A nanobody against an actinomycete AMP-binding enzyme

Our starting design is a 121-residue nanobody that sits along a strand and loop of an AMP-binding enzyme from Actinomycetes, possibly a single domain of it.

The target: MIVGRIKDVINRAGEKVSAEEVERQLRTHPAVQDAAVIGVADTVLGERTYAFVVLDQADIRPSAMKEFLRGRGLATYKIPDRLIPVPQLPRTPMGKVDKKALRKLAPAVE

The starting nanobody: EVQLVESGGGLVQPGGSLRLSCAASGRTSSISAMGWFRQAPGKGRELVASIWSRRRIRYYPDSVEGRFTISRDNAKRMVYLQMNSLRAEDTAVYYCAAFVSESPRSLEVYWGQGTQVTVSS

The two are predicted to dock like this:
Amino acid sequence: MIVGRIKDVINRAGEKVSAEEVERQLRTHPAVQDAAVIGVADTVLGERTYAFVVLDQADIRPSAMKEFLRGRGLATYKIPDRLIPVPQLPRTPMGKVDKKALRKLAPAVE
Amino acid sequence: EVQLVESGGGLVQPGGSLRLSCAASGRTSSISAMGWFRQAPGKGRELVASIWSRRRIRYYPDSVEGRFTISRDNAKRMVYLQMNSLRAEDTAVYYCAAFVSESPRSLEVYWGQGTQVTVSS
């Protein structure tokens, strides 16, 4: 049985957002070498969608990224609320993205 | 290990300017990028500027683009955030962050203590 990460569903204001779906769409952008998406606790929305992206050498504006995702047909509620460019994504020894490590880059409200 | 110390926060009127500074010390050779995050009361931290070790790459979210400028002084191991045309919604604690990659599979983040910026009449 091949399963995705079941825990990668983000509940944003009652809307379910698949982290895997958003990651796939981000990776289609020519400037995006890799992407990882997490939900971060938020007092207004329950969770906000954070996208961590490894960009190539080109600058990219957040508005251009969001417009790209809209052009791909991604529903508005699935477009990430926050974009954080990173030098690389941390990985577990098994080679999967280490999302616990990424949460340290976006601490939840305490 | 990396230590970060922010300074330059304070009270400023709307339309005013502030310049934040971040001094990095410790094992700074492994720093791949530095950035500024902010956290308003009751909200999560938000990236407002980052600068990578290669100076050609700088990033700003739409909310601050054109108003904030990140820069660095490699000789002094300093990163700065120039904040112009400040607005009430810019009020937050501002944190310096250092992104450290000791290996191709790691990413560590180090945070400063934070410096308060308050924009109020």

Numbering is sequential along each chain, without an antibody scheme. Every structure and outcome here is a computed prediction, not a laboratory result.

The target offers a largely hydrophobic stretch, Leu83, Ile84, Pro85, Val86 and Pro87, which the nanobody covers with all three CDRs and some framework. CDR3 continues along the target's Gln88 to Pro93 and reaches its helix at Lys104 and Leu105. Each mutant is built on the best design so far, the current lead.

Mutant 1. Basically, R58D pushes predicted binding sharply downward. The binder's Arg58, in CDR2, only grazes the target's Asp59, and with aspartate the complex cannot be placed reliably. Two neighboring negative charges may repel, though so faint a contact hardly explains the size of the loss.

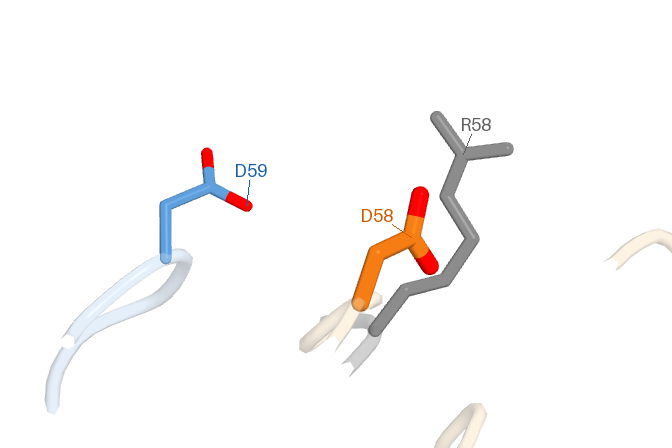
R58D beside the target's Asp59, with the old side chain gray, the new one orange and target residues blue. Throughout, dashed lines are the polar contacts of just the one model drawn; the text follows the consensus of the predictions, so the two can differ.

Mutant 2. The L107I variant's predicted engagement with the target fades greatly. The binder's Leu107, in CDR3, rests against the target's Val86, Pro87 and Pro90, while the mutant finds no dependable arrangement. Isoleucine is equally greasy but branches nearer the backbone, so shape probably matters here.

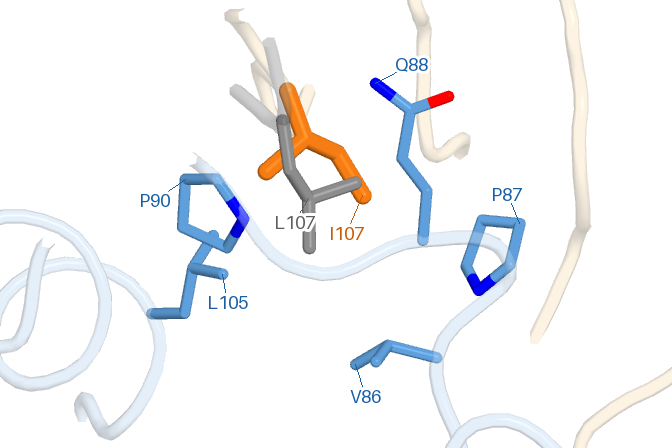
L107I with the target's Val86, Pro87, Gln88, Pro90 and Leu105.

Mutant 3. Relative to the current lead, A33V is predicted to bind better. In CDR1, Ala33 hardly reaches the target's Pro87, whereas valine settles against the ring, plausibly filling a small gap. Elsewhere, the binder's Arg45 and Asp62 gain hydrogen bonds to the target's backbone at Pro107 and Ser63, and its Phe99 loses touch with Pro87. We carry A33V forward.

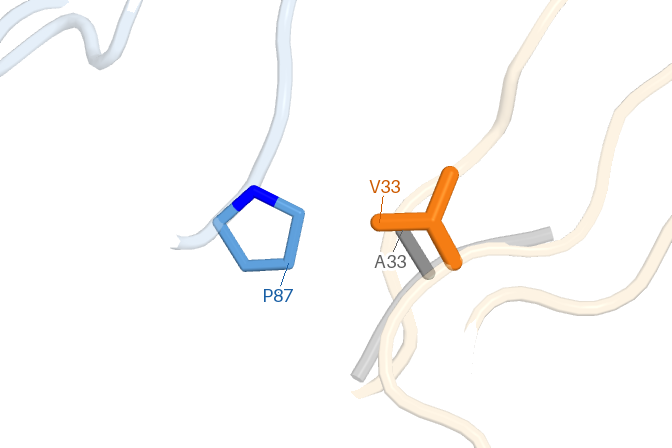
A33V next to the target's Pro87.

Mutant 4. For S106Y, we compute much weaker binding. Ser106, in CDR3, hydrogen-bonds through its backbone to the target's Gln88. Tyrosine could in principle do the same, yet no trustworthy complex emerges. Perhaps the large ring crowds the loop out of position.

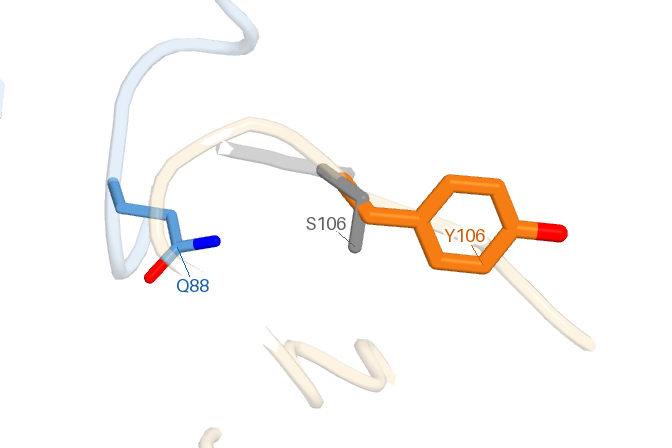
S106Y with the target's Gln88.

Mutant 5. Now look at F99N, where the predicted call is greatly reduced binding. Phe99, in CDR3, lies against the target's Ile84, Val86 and Leu105. Small, polar asparagine is presumably a poor cover for those hydrocarbon side chains, and the nanobody's position becomes uncertain.

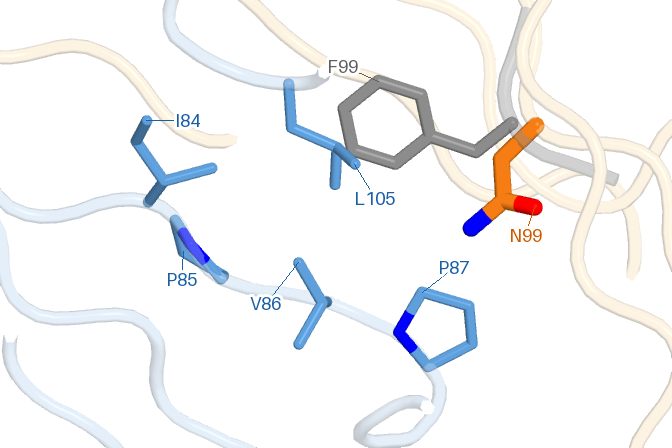
F99N laid onto the earlier design's pose, with the target's Ile84 to Pro87 and Leu105.

Mutant 6. The expected effect of Y59G on affinity is strongly detrimental. Tyr59, in CDR2, nestles against the target's Pro62, Leu83 and Pro85, and hydrogen-bonds to the backbone of Leu83. Glycine has no side chain for either job, which probably explains why no clear binding mode survives.

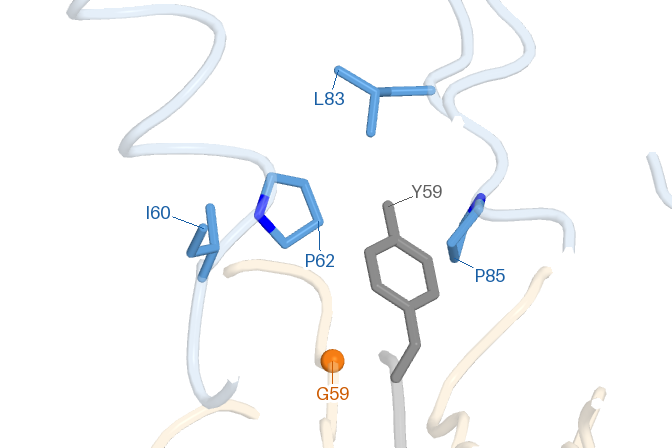
Y59G with the target's Ile60, Pro62, Leu83 and Pro85.

Mutant 7. V33R basically sends modelled binding a long way down. The binder's Val33 sits on the target's Pro87, and with arginine there is no credible fit. A spot that accepts alanine and prefers valine is probably too tight and nonpolar for a long, charged chain.

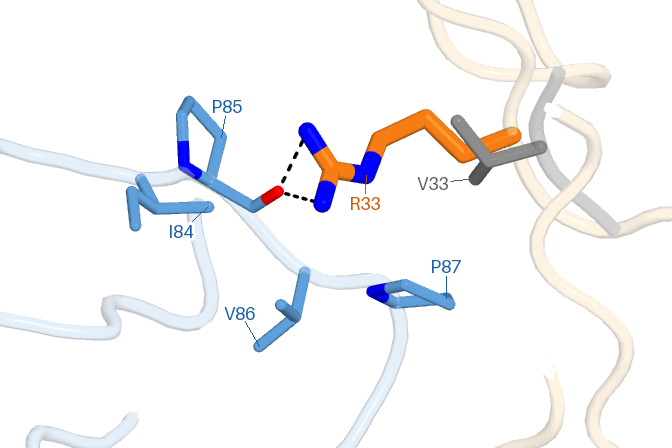
V33R with the target's Ile84, Pro85, Val86 and Pro87.

Mutant 8. With Y59R, predicted engagement falls away steeply. Arginine can donate hydrogen bonds, but it lacks the aromatic ring that tyrosine lays among the target's Pro62, Leu83 and Pro85. The complex is left unresolved, suggesting that size and a donor are not enough.

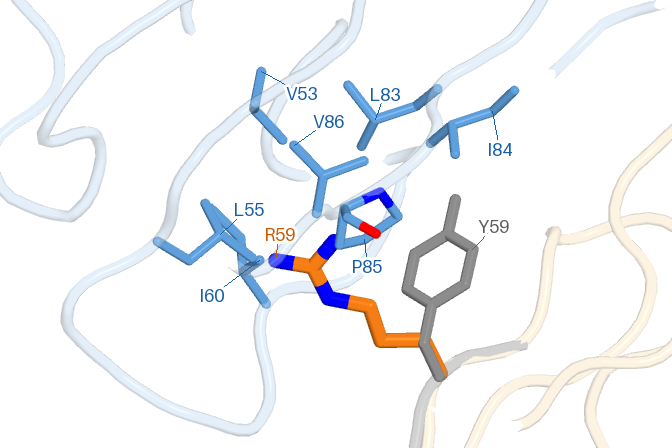
Y59R laid onto the earlier design's pose, with nearby target residues including Ile60, Leu83 and Pro85.

Mutant 9. Against the current lead, Y59N is expected to bind far worse. Again we get no reliable placement. Asparagine is neutral, but likely too short and polar to cover the target's prolines and reach the Leu83 backbone as tyrosine does.

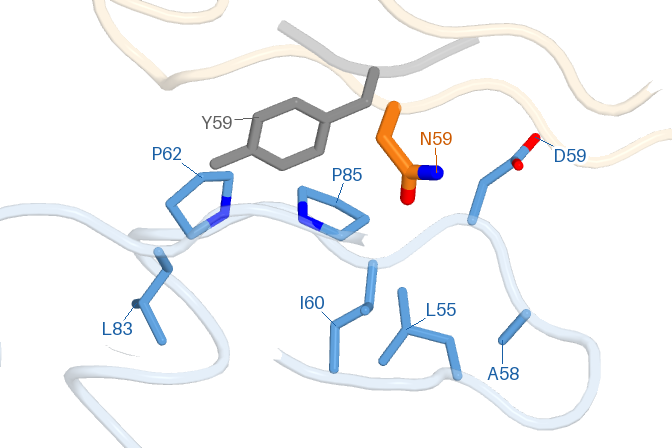
Y59N with nearby target residues including Pro62, Leu83 and Pro85.

Mutant 10. For V109L, the computation gives weaker binding. Val109, in CDR3, touches the target's Lys104 and Leu105, while leucine keeps only Leu105. The binder's Phe99 trades the target's Leu105 for Pro87, its Trp52 loses Val86, and its Arg45 loses the backbone bond to Pro107. The longer side chain seems to nudge the whole interface, so valine stays.

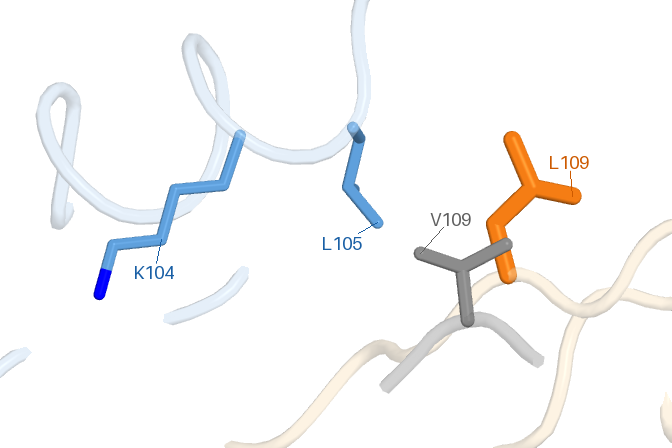
V109L with the target's Lys104 and Leu105.

Mutant 11. Turning to F99I, the prediction is a large drop in binding. Isoleucine keeps the hydrophobic character, yet yields no convincing complex. Taken with the asparagine result, this suggests that spanning the target's Ile84, Val86 and Leu105 takes the breadth of the phenylalanine ring.

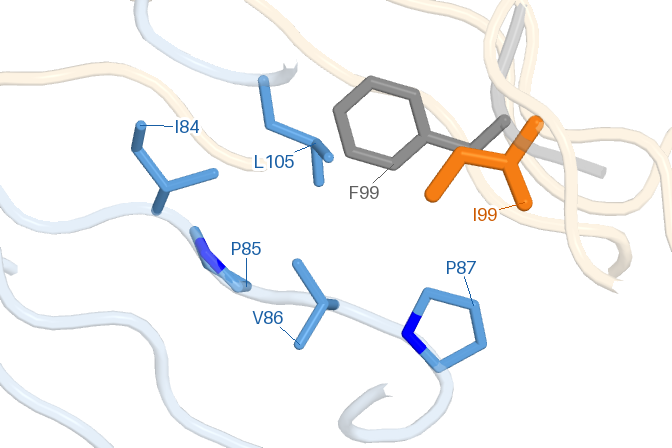
F99I laid onto the earlier design's pose, with the target's Ile84 to Pro87 and Leu105.

Mutant 12. From R55K, essentially no effect on affinity is expected. Arg55, in CDR2, hydrogen-bonds to the backbone of the target's Asp56, whereas lysine merely brushes the target's Leu55. That bond appears dispensable, at least with the positive charge retained. The current lead keeps its arginine.

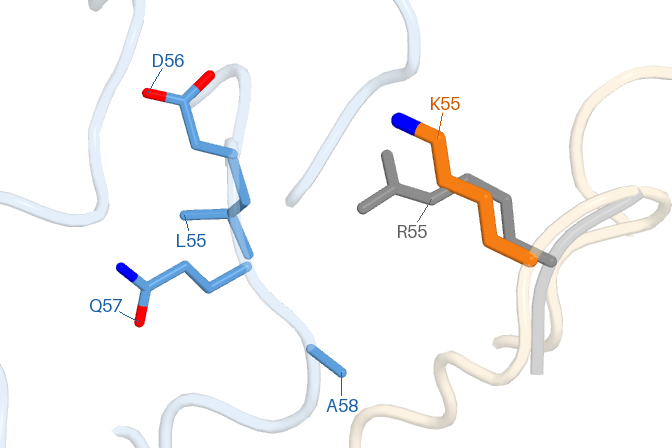
R55K with the target's Leu55, Asp56, Gln57 and Ala58.

Mutant 13. Basically, S101V moves predicted binding upward. Ser101, in CDR3, contacts the target's Gln88, and valine keeps that contact while adding Pro87. More nonpolar surface against the proline plausibly accounts for the gain, which comes even though the binder's Arg45 loses its backbone bond to the target's Pro107. S101V joins A33V in the current lead.

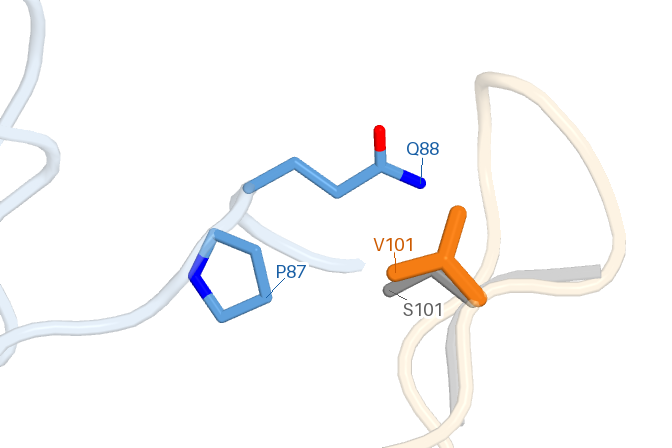
S101V with the target's Pro87 and Gln88.

Mutant 14. The W52L variant's modelled engagement weakens drastically. Trp52, in CDR2, now spreads across the target's Ala58, Pro85, Val86 and Pro87. Flat aromatic faces pair well with proline rings, and leucine probably covers too little of this patch to define a binding position.

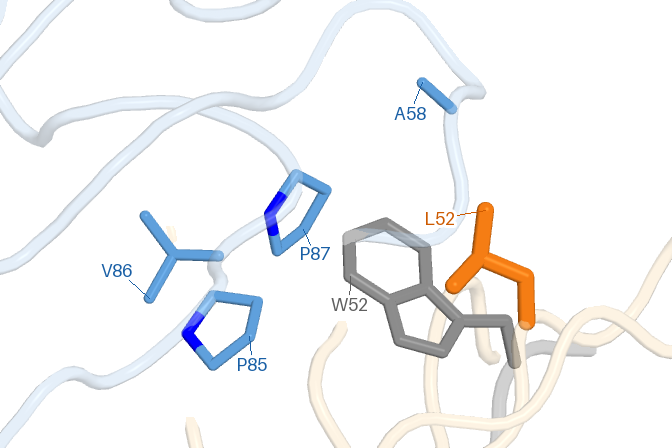
W52L with the target's Ala58, Pro85, Val86 and Pro87.

Mutant 15. Y59R, this time on the lead carrying both valines, is predicted to bind far worse than that lead. Tyrosine still holds the target's Pro62, Leu83 and Pro85, and arginine again leaves the placement in doubt. The added contact at Pro87 apparently cannot compensate.

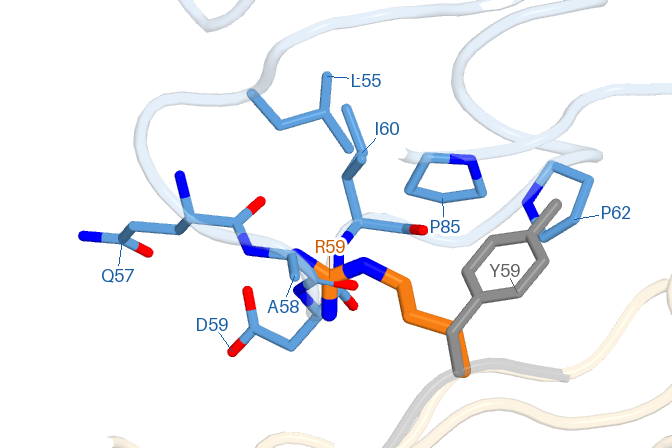
Y59R laid onto the earlier design's pose, with nearby target residues including Ile60, Pro62 and Pro85.

Mutant 16. Computed binding for R105W is far weaker. The binder's Arg105, in CDR3, makes a backbone-to-backbone hydrogen bond with the target's Arg91, while the tryptophan version has no well-defined complex. A backbone contact alone does not explain this, although a rigid, bulky ring might distort the loop.

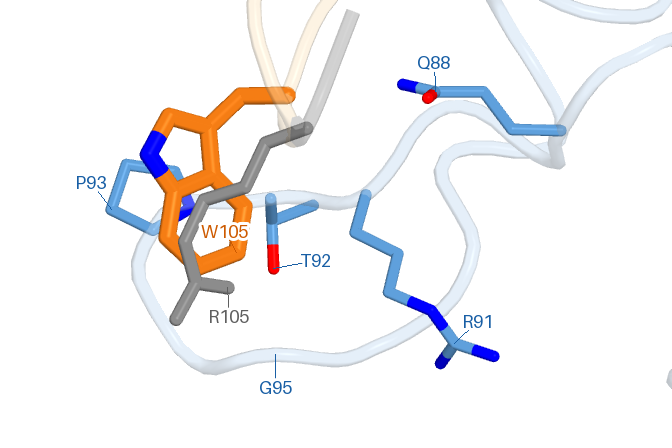
R105W with the target's Gln88, Arg91, Thr92, Pro93 and Gly95.

Mutant 17. Consider S106F, for which the predicted call is severely reduced binding. Serine's backbone bond to the target's Gln88 gives way to an uncertain complex, just as with tyrosine. Since the ring fares badly with or without a hydroxyl, bulk is the likelier problem.

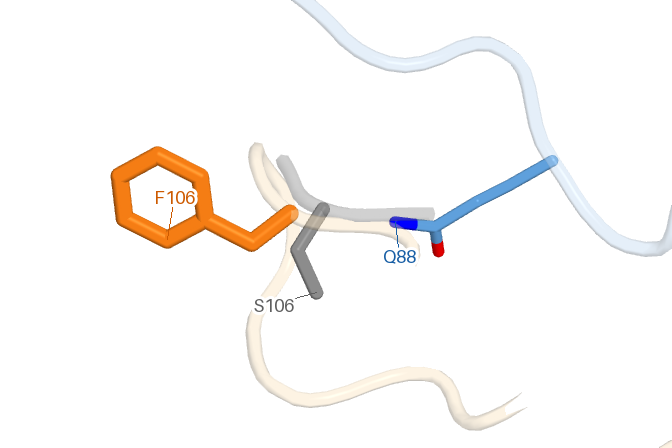
S106F with the target's Gln88.

Mutant 18. The predicted effect of L107P on affinity is heavily detrimental. The binder's Leu107 now touches the target's Leu105 as well as Val86, Pro87 and Pro90, and proline gives no dependable fit. It is shorter and constrains the backbone, so like isoleucine it probably cannot reproduce leucine's shape.

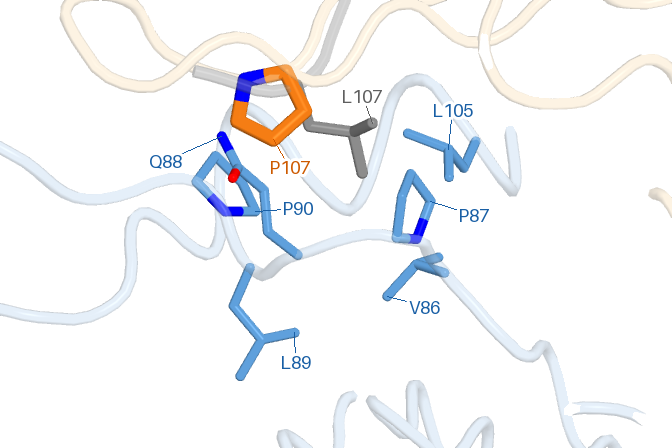
L107P laid onto the earlier design's pose, with the target's Val86 to Pro90 and Leu105.

The best design overall is A33V+S101V. It is predicted to bind far better than the start, although its modelled interface is only moderately certain.

Its sequence: EVQLVESGGGLVQPGGSLRLSCAASGRTSSISVMGWFRQAPGKGRELVASIWSRRRIRYYPDSVEGRFTISRDNAKRMVYLQMNSLRAEDTAVYYCAAFVVESPRSLEVYWGQGTQVTVSS

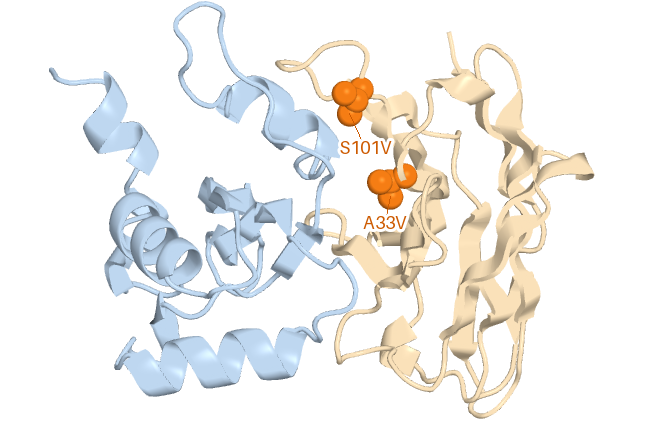
The whole final complex, with the target pale blue, the binder pale orange and side chains that differ from the start as orange spheres.

So what does this target want? The predictions favor close nonpolar cover of its stretch from Leu83 to Pro87. On the binder, that means tyrosine at 59 for both its ring and its hydrogen bond, tryptophan at 52, phenylalanine at 99 and leucine at 107. Compact valines at 33 and 101 add contact with the target's Pro87, and valine at 109 suits the helix at Lys104 and Leu105 better than leucine does.

The predictions also favor preserving the CDR3 backbone bonds to the target's Gln88 and Arg91, with a small serine at binder position 106 and arginine at 105. Binder position 55 accepts either arginine or lysine. Avoid aromatic bulk at 105 and 106, aspartate at 58, arginine at 33, and giving up the rings at 52, 59 and 99. Even a swap between similar hydrophobic residues can be costly in these models, so match the shape as well as the chemistry.